The target was a protein adenylyltransferase from Euryarchaeota.

Target sequence, possibly a single domain: MNIQDKYRAIAREFRDEILKRYDDKVDTIILFGSTARGEANEDSDIDILVVGDVTLDELVDVTVPLMLQHGKYISAQDMKQSRFNRQVKQGYSFINNVKNEGVVLFDRTEKAFG

Starting minibinder: SKRAEMQFKLAQEKVEKHFKFREENGGEAAEFSRNLLKMLLNKFHELVSKDKKESPEFADDYQAILDYIEEVLKQL

Co-folded model of the target and the binder:
């Protein structure tokens, strides 16, 4: 199994677990960075943005068991929906890169991406 | 145990990445990185402790990881 398939499978496991624990606090989950671009190697992190009301501590509760299971670092960042919406409208560089290169793993509403 | 070796390597990589980041960055960024590492290592410690209990034949391997984590936490 190639690295891209492995890392994407891990990202889907993260999605499933975060939704299982915090479904009502999650609006959107986006894979970004080298894994999303198809450029991952063994040294790459798996970068994920979680839009909603989840906290960093809640993300760590999900990422660490997966990291220990797979031996791979998962870098999950939280962002409030209002901040995400504002940065999208204002054209901030980070959010534009996420929109252009990201892989949507979950989207509660079509409003985030149309 | 391959599982323990993988977990130890992962913990070491996260710790090294933090201290390297702290050499190059200060202030709020370094403090955020330190706090995130603390969160990760505490949860790491909890889960490795479970693995140790479930696999007595590899308890020494897992204990080495716990000892390492505890030493790092003292430095943070």
């Amino acid at each position: 199994m190639n690295i891209q398939d492995k890392y994407r499978a891990i990202a889907r496991e993260f999605r499933d677990e975060i939704l299982k624990r915090y479904d009502d606090k999650v609006d959107t989950i986006i894979l970004f960075g080298s894994t999303a671009r198809g450029e991952a190697n063994e040294d790459s992190d798996i970068d994920i943005l979680v839009v909603g009301d989840v906290t960093l501590d809640e993300l760590v509760d999900v990422t660490v068991p997966l990291m220990l299971q797979h031996g791979k670092y998962i870098s999950a960042q939280d962002m409030k929906q209002s901040r995400f919406n504002r940065q999208v409208k204002q054209g901030y560089s980070f959010i534009n890169n996420v929109k252009n290169e990201g892989v949507v793993l979950f989207d509660r509403t079509e409003k985030a991406f149309g | 145990s391959k599982r323990a070796e993988m977990q130890f390597k992962l913990a070491q990589e996260k710790v090294e990445k933090h201290f390297k980041f702290r050499e190059e960055n200060g202030g709020e960024a370094a403090e955020f990185s330190r706090n995130l590492l603390k969160m990760l290592l505490n949860k790491f410690h909890e889960l490795v402790s479970k693995d140790k209990k479930e696999s007595p034949e590899f308890a020494d391997d897992y204990q080495a990881i716990l000892d390492y984590i505890e030493e790092v936490l003292k430095q943070l």

All structures and outcomes here were computed, and none was confirmed by experiment.

Round 1 tried M6→R in the binder's first helix, where the methionine rested against target G71. The predicted affinity fell far short of that of the starting design, which remained the template, meaning the best design so far and the base for the next edit. The variant could not be placed on the target with confidence, so there were no contacts to interpret. One possibility is that a charge was costly so close to the target backbone.

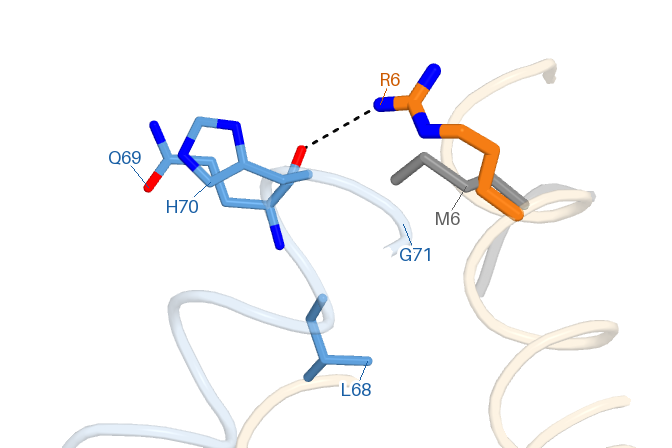
M6→R, with the old side chain in gray, the new one in orange, and target L68, Q69, H70 and G71 in blue. In every panel, a dashed line is a polar contact in that particular model; the description keeps to bonds found in a majority of the models.

Round 2 made M6→Q at the same contact with target G71. Set against the template, this variant was predicted to be the inferior binder. Glutamine still lay against G71, so the contacts did not explain the drop. It is about as long as methionine, and its polar amide may have been harder to shield from water there.

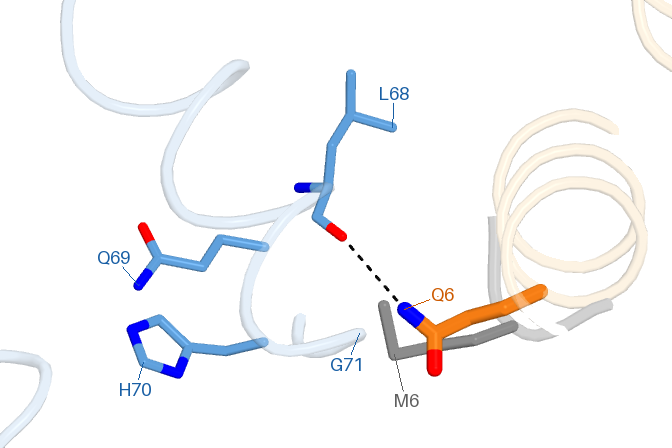
M6→Q beside target L68, Q69, H70 and G71.

Round 3 replaced that methionine on target G71 again, with M6→E. The computed verdict for binding was severe impairment, and M6 stayed. As with arginine, no reliable binding arrangement emerged. Since both signs of charge fared badly, the likelier problem was charge itself, more than repulsion from a particular target residue.

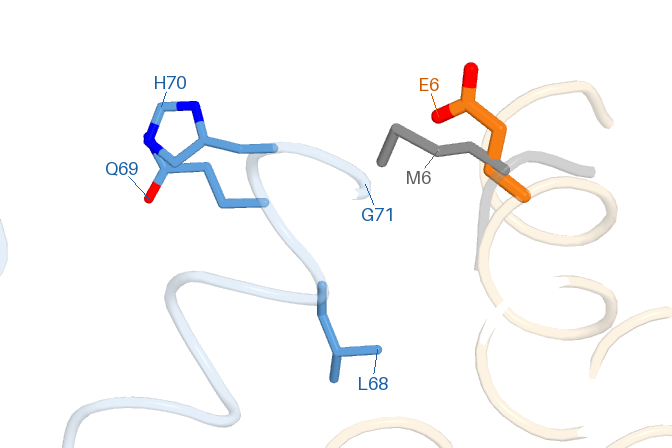
M6→E with target residues L68 through G71.

Round 4 moved to the binder's second helix with L40→I, where leucine touched target V60. In silico, the edit raised affinity, and the variant became the template. Isoleucine kept V60 and also reached target V64 and Y73. The two side chains are the same size, but isoleucine branches closer to the backbone, which probably fitted the neighboring valines on the target helix better.

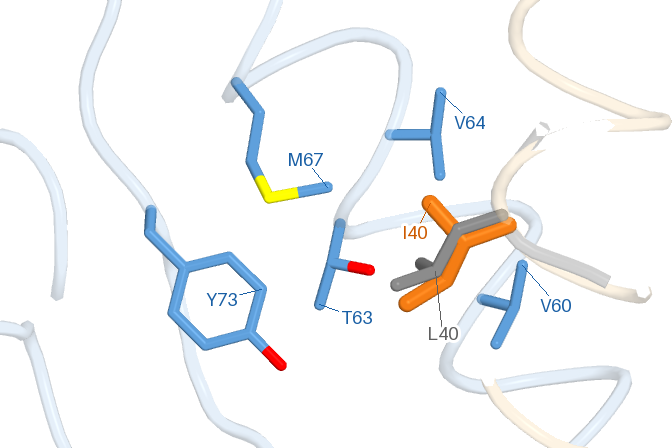
L40→I among target V60, T63, V64, M67 and Y73.

Round 5 tested Q7→V in the first helix, where glutamine leaned on target L68. With this edit, predicted affinity fell, so Q7 was kept. Valine still met L68, but contacts shifted elsewhere. Among other changes, binder K14 traded its hydrogen bond to target Y73 for a salt bridge with target D45, and binder L47 lost target V64 and P65. The shorter side chain may have let the helices settle less favorably.

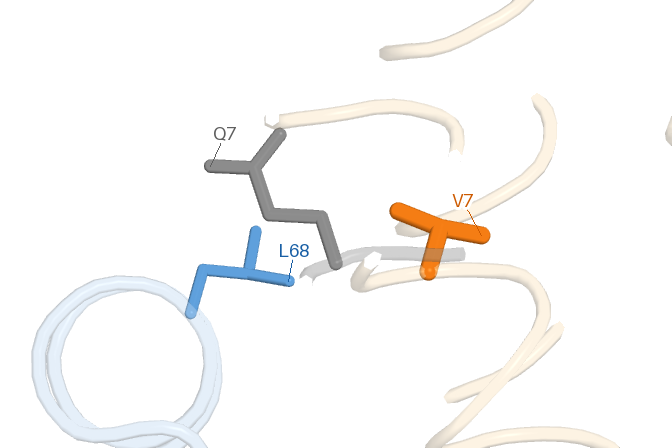
Q7→V next to target L68.

Round 6 made F44→L in the second helix, where the ring covered target V64 and L68. Modelled binding trailed that of the template by a wide margin. Leucine held only L68, and despite some new contacts along the first helix, binder L47 came off target V64 and binder M6 off target G71. Leucine probably lacked the reach to span this hydrophobic patch.

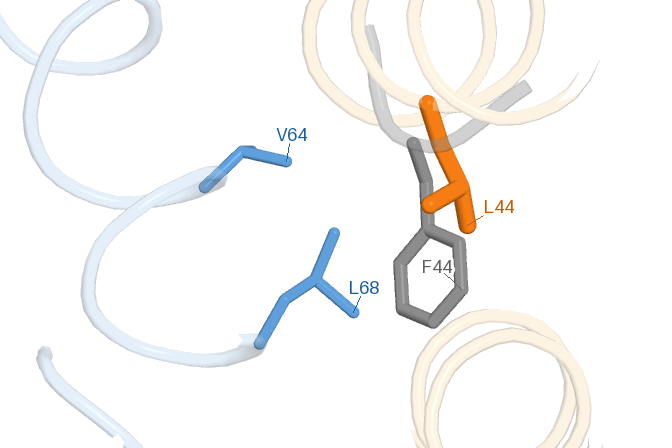
F44→L facing target V64 and L68.

Round 7 tried F44→M, replacing the same ring on target V64 and L68. The predicted affinity exceeded that of the template, and M44 was carried forward alongside I40. Methionine touched the same two residues, so the contacts alone did not account for the gain. A long, flexible chain plausibly followed their surface better than either a rigid ring or the shorter, branched leucine.

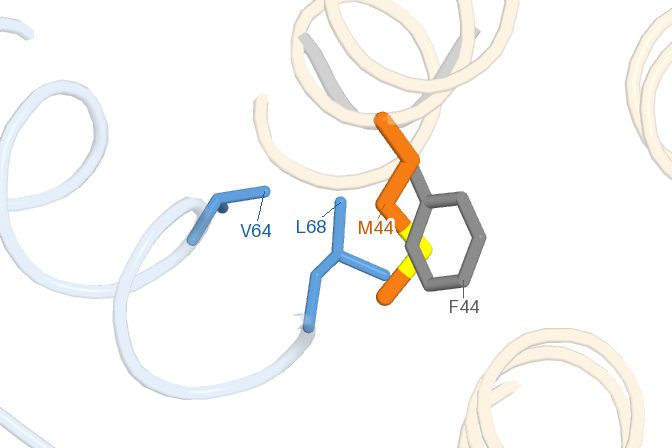
F44→M facing target V64 and L68.

Round 8 introduced K43→V in the second helix. The lysine lay along target D61 and V64 and formed a salt bridge with the aspartate. Compared with the template, the variant's computed binding was far inferior. The binder shifted on the target, leaving valine against target M67 and taking binder M6 off target H70. Lysine offers both a hydrocarbon stem and a charged tip, and that combination likely helped hold the helix in register.

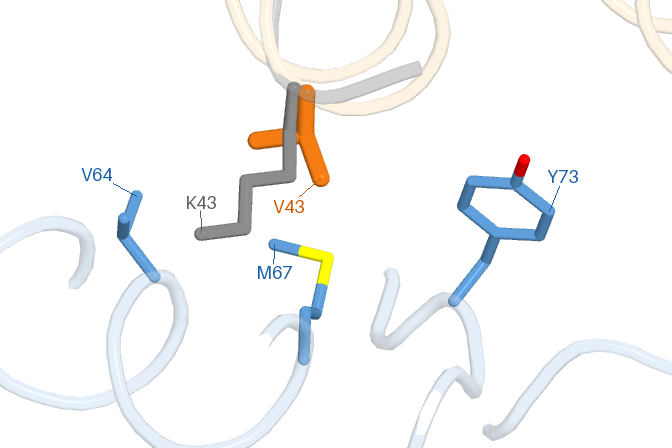
K43→V with target V64, M67 and Y73, the old binder superimposed on the new pose.

Round 9 tested V48→W farther along the second helix, where valine only grazed target L68. The predicted result was impaired binding, and the edit was dropped. Tryptophan did settle against L68, and binder L10 gained target G71, so the added contacts did not explain the loss. The bulky ring may have been awkward to accommodate at this edge.

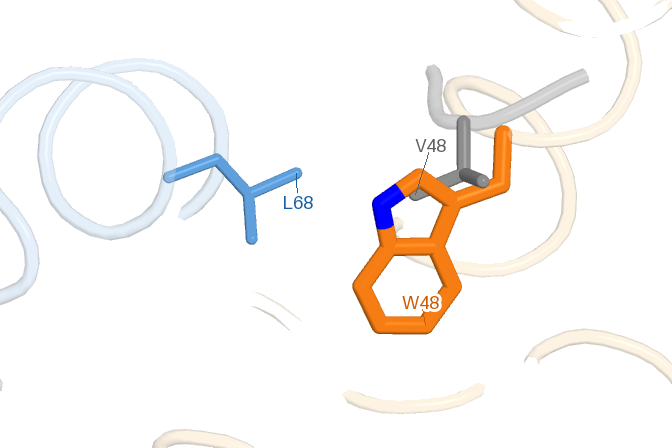
V48→W near target L68.

Round 10 made V48→I at the same glancing contact with target L68. In silico, affinity was essentially unaltered, and the template kept valine. Isoleucine made fuller contact with L68, but binder M44 and L47 were already there, perhaps leaving little to gain from covering it further.

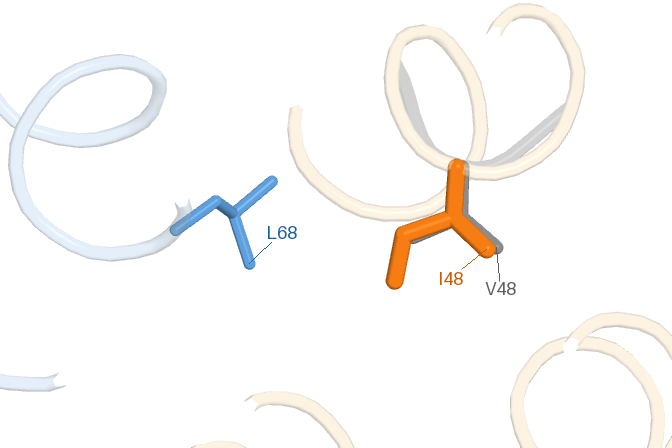
V48→I near target L68.

Round 11 tried K17→M in the first helix, where lysine formed a salt bridge with target D45. Predicted affinity stayed about where it was, and K17 was retained. Methionine only brushed D45. An ion pair on a loop may contribute little overall, because water competes well for both charges.

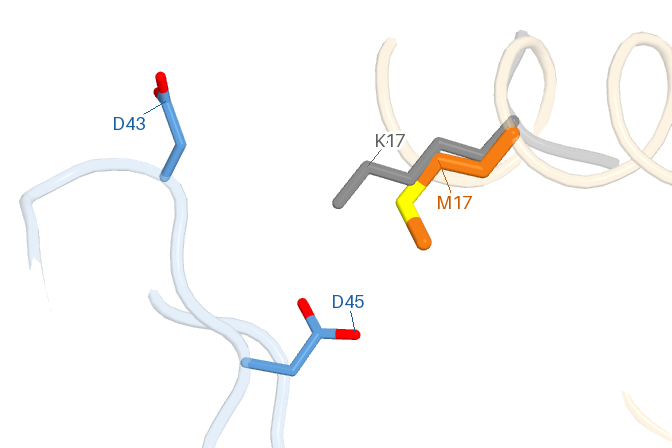
K17→M beside target D43 and D45.

Round 12 reversed a charge with E23→K, at a first-helix position that had no lasting contact with the target. Modelled binding resembled that of the template, which went unchanged. Lysine found no steady partner either, presumably because the position was too far from the target.

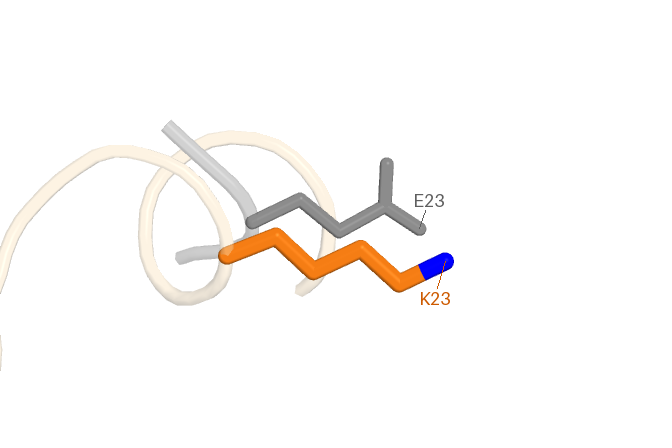
E23→K, with no target residue near enough to show.

Round 13 made L10→A in the first helix, where leucine sat against target M67 and L68. The affinity predicted for this variant trailed that of the template. Alanine touched both residues plus target G71, and binder E13 gained a salt bridge to target K72 and a hydrogen bond to the backbone of target Y73. However, binder M6, K43 and L47 lost packing against target G71, D61 and V64, respectively. The small side chain may have drawn this stretch inward at the expense of the fit elsewhere.

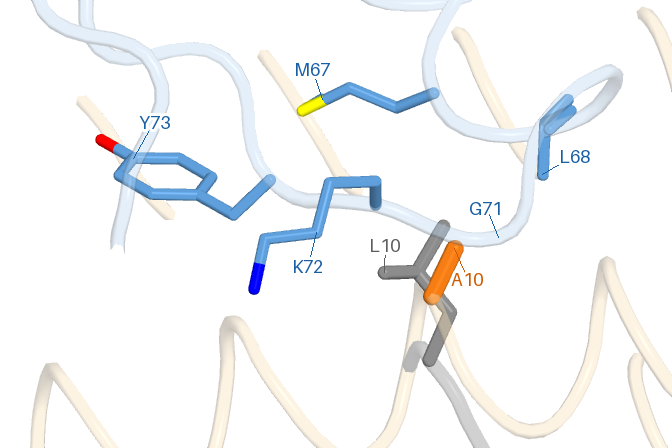
L10→A among target M67, L68, G71, K72 and Y73.

Round 14 tested I40→Y in the second helix, where isoleucine now rested on target V60 and V64. Against the template, predicted binding proved much poorer, and I40 stayed. Tyrosine kept both valines and added target M67, while binder K43 lost its packing on target D61. A large ring with a polar hydroxyl was probably a poor match for a site that suited a compact aliphatic side chain.

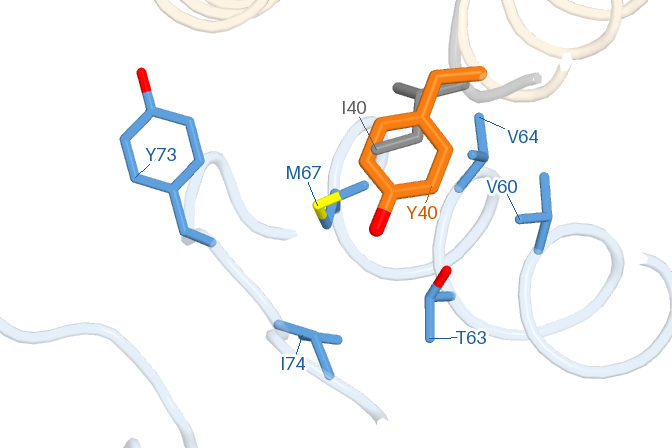
I40→Y with target V60, T63, V64, M67, Y73 and I74.

Round 15 returned to the leucine on target M67 and L68 with L10→M. The computed verdict was no real change in binding, so leucine remained. Methionine extended the contact to target G71, K72 and Y73, and binder K14 picked up target M67, while binder M6 lost target H70. Together with the alanine result, this suggested that hydrophobic bulk mattered here more than exact shape.

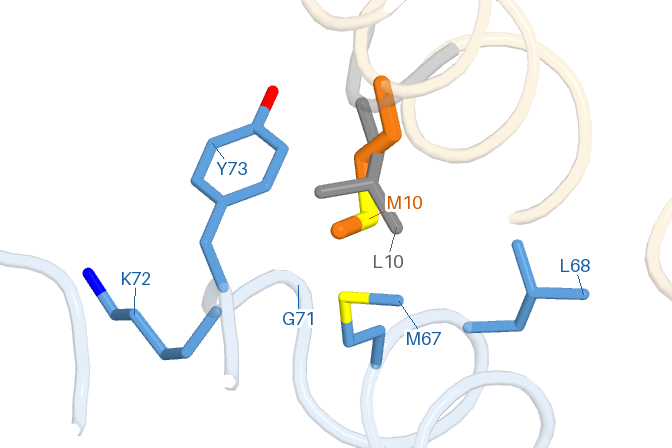
L10→M among target M67, L68, G71, K72 and Y73.

Round 16 introduced K14→V in the first helix, where lysine both lay against target Y73 and hydrogen-bonded to it. In silico, affinity rose, and V14 joined the template. Valine kept the contact with Y73, binder H18 now supplied a hydrogen bond to it, and binder L10 gained target G71 and K72. A compact nonpolar group may have let the helix sit more snugly on this loop while the tyrosine kept a polar partner.

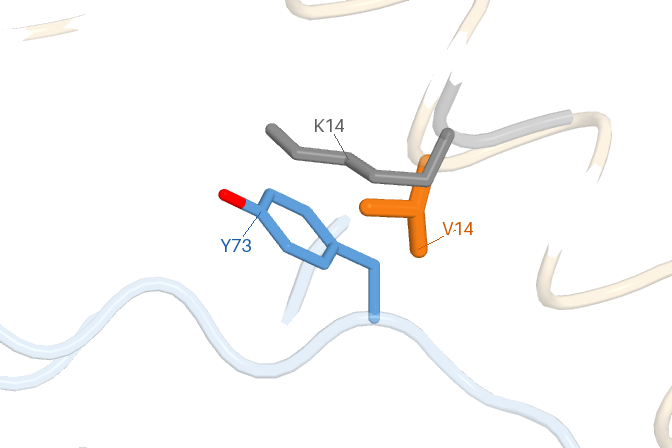
K14→V next to target Y73.

Round 17 tried M6→T, with the methionine now touching target H70 and G71. The binder's expected affinity held roughly level, and M6 was kept. Threonine only skimmed target L68 and G71, and binder Q7 lost its hydrogen bond to the backbone of L68. Close packing here therefore seemed dispensable, at least on this template. Threonine may have been short enough to avoid the penalty paid by the longer polar and charged side chains.

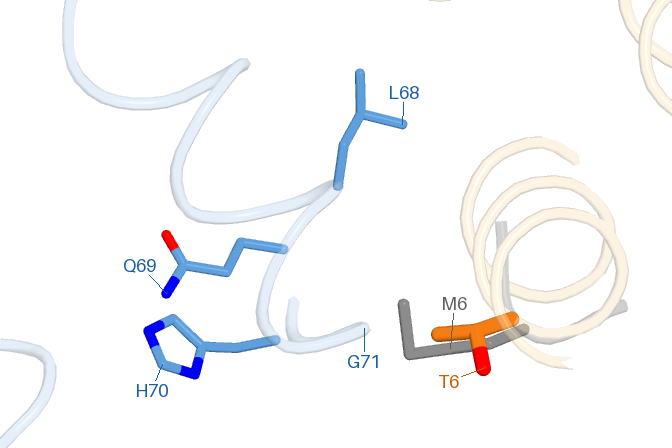
M6→T beside target L68, Q69, H70 and G71.

Round 18 repeated E23→K on the updated template, where the glutamate still had no steady target partner. Predicted binding again resembled that of the template, and the edit was not kept. Lysine made no persistent contact, consistent with a position outside the interface.

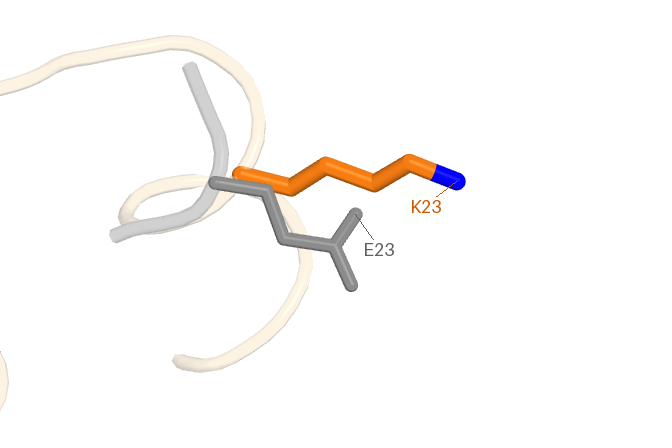
E23→K on the updated template, with no target residue within drawing range.

The best design overall was the round 16 variant, carrying K14→V + L40→I + F44→M. Its predicted binding was far better than that of the start, and its interface was modelled with confidence.

Final sequence: SKRAEMQFKLAQEVVEKHFKFREENGGEAAEFSRNLLKMILNKMHELVSKDKKESPEFADDYQAILDYIEEVLKQL

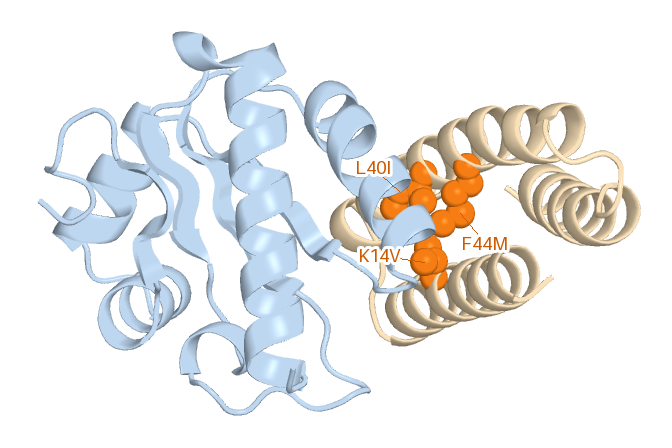
The whole final complex, with the target in pale blue, the binder in pale orange, and the side chains that differ from the start as orange spheres.

For this target, the predictions favored a binder whose second helix laid well-fitted nonpolar side chains along target L56, V60, V64 and L68. Isoleucine did best at binder position 40 and methionine at 44, with K43 pairing with target D61 between them. Binder F32, L36 and M39 covered the L56 end and L47 the other, though none of these was varied. On the first helix, the preferred set was methionine or threonine at 6, glutamine at 7 against target L68, leucine or methionine at 10, and valine at 14 on target Y73, with binder H18 providing the hydrogen bond.

Edits at binder positions 17 and 23 made little difference, and extra contacts alone were a poor guide to predicted affinity. The changes to avoid, going by the predictions, were a charged or long polar residue at 6, shorter side chains at 7 and 10, a large aromatic at 40 or 48, leucine at 44, and trading the lysine at 43 for a small nonpolar residue.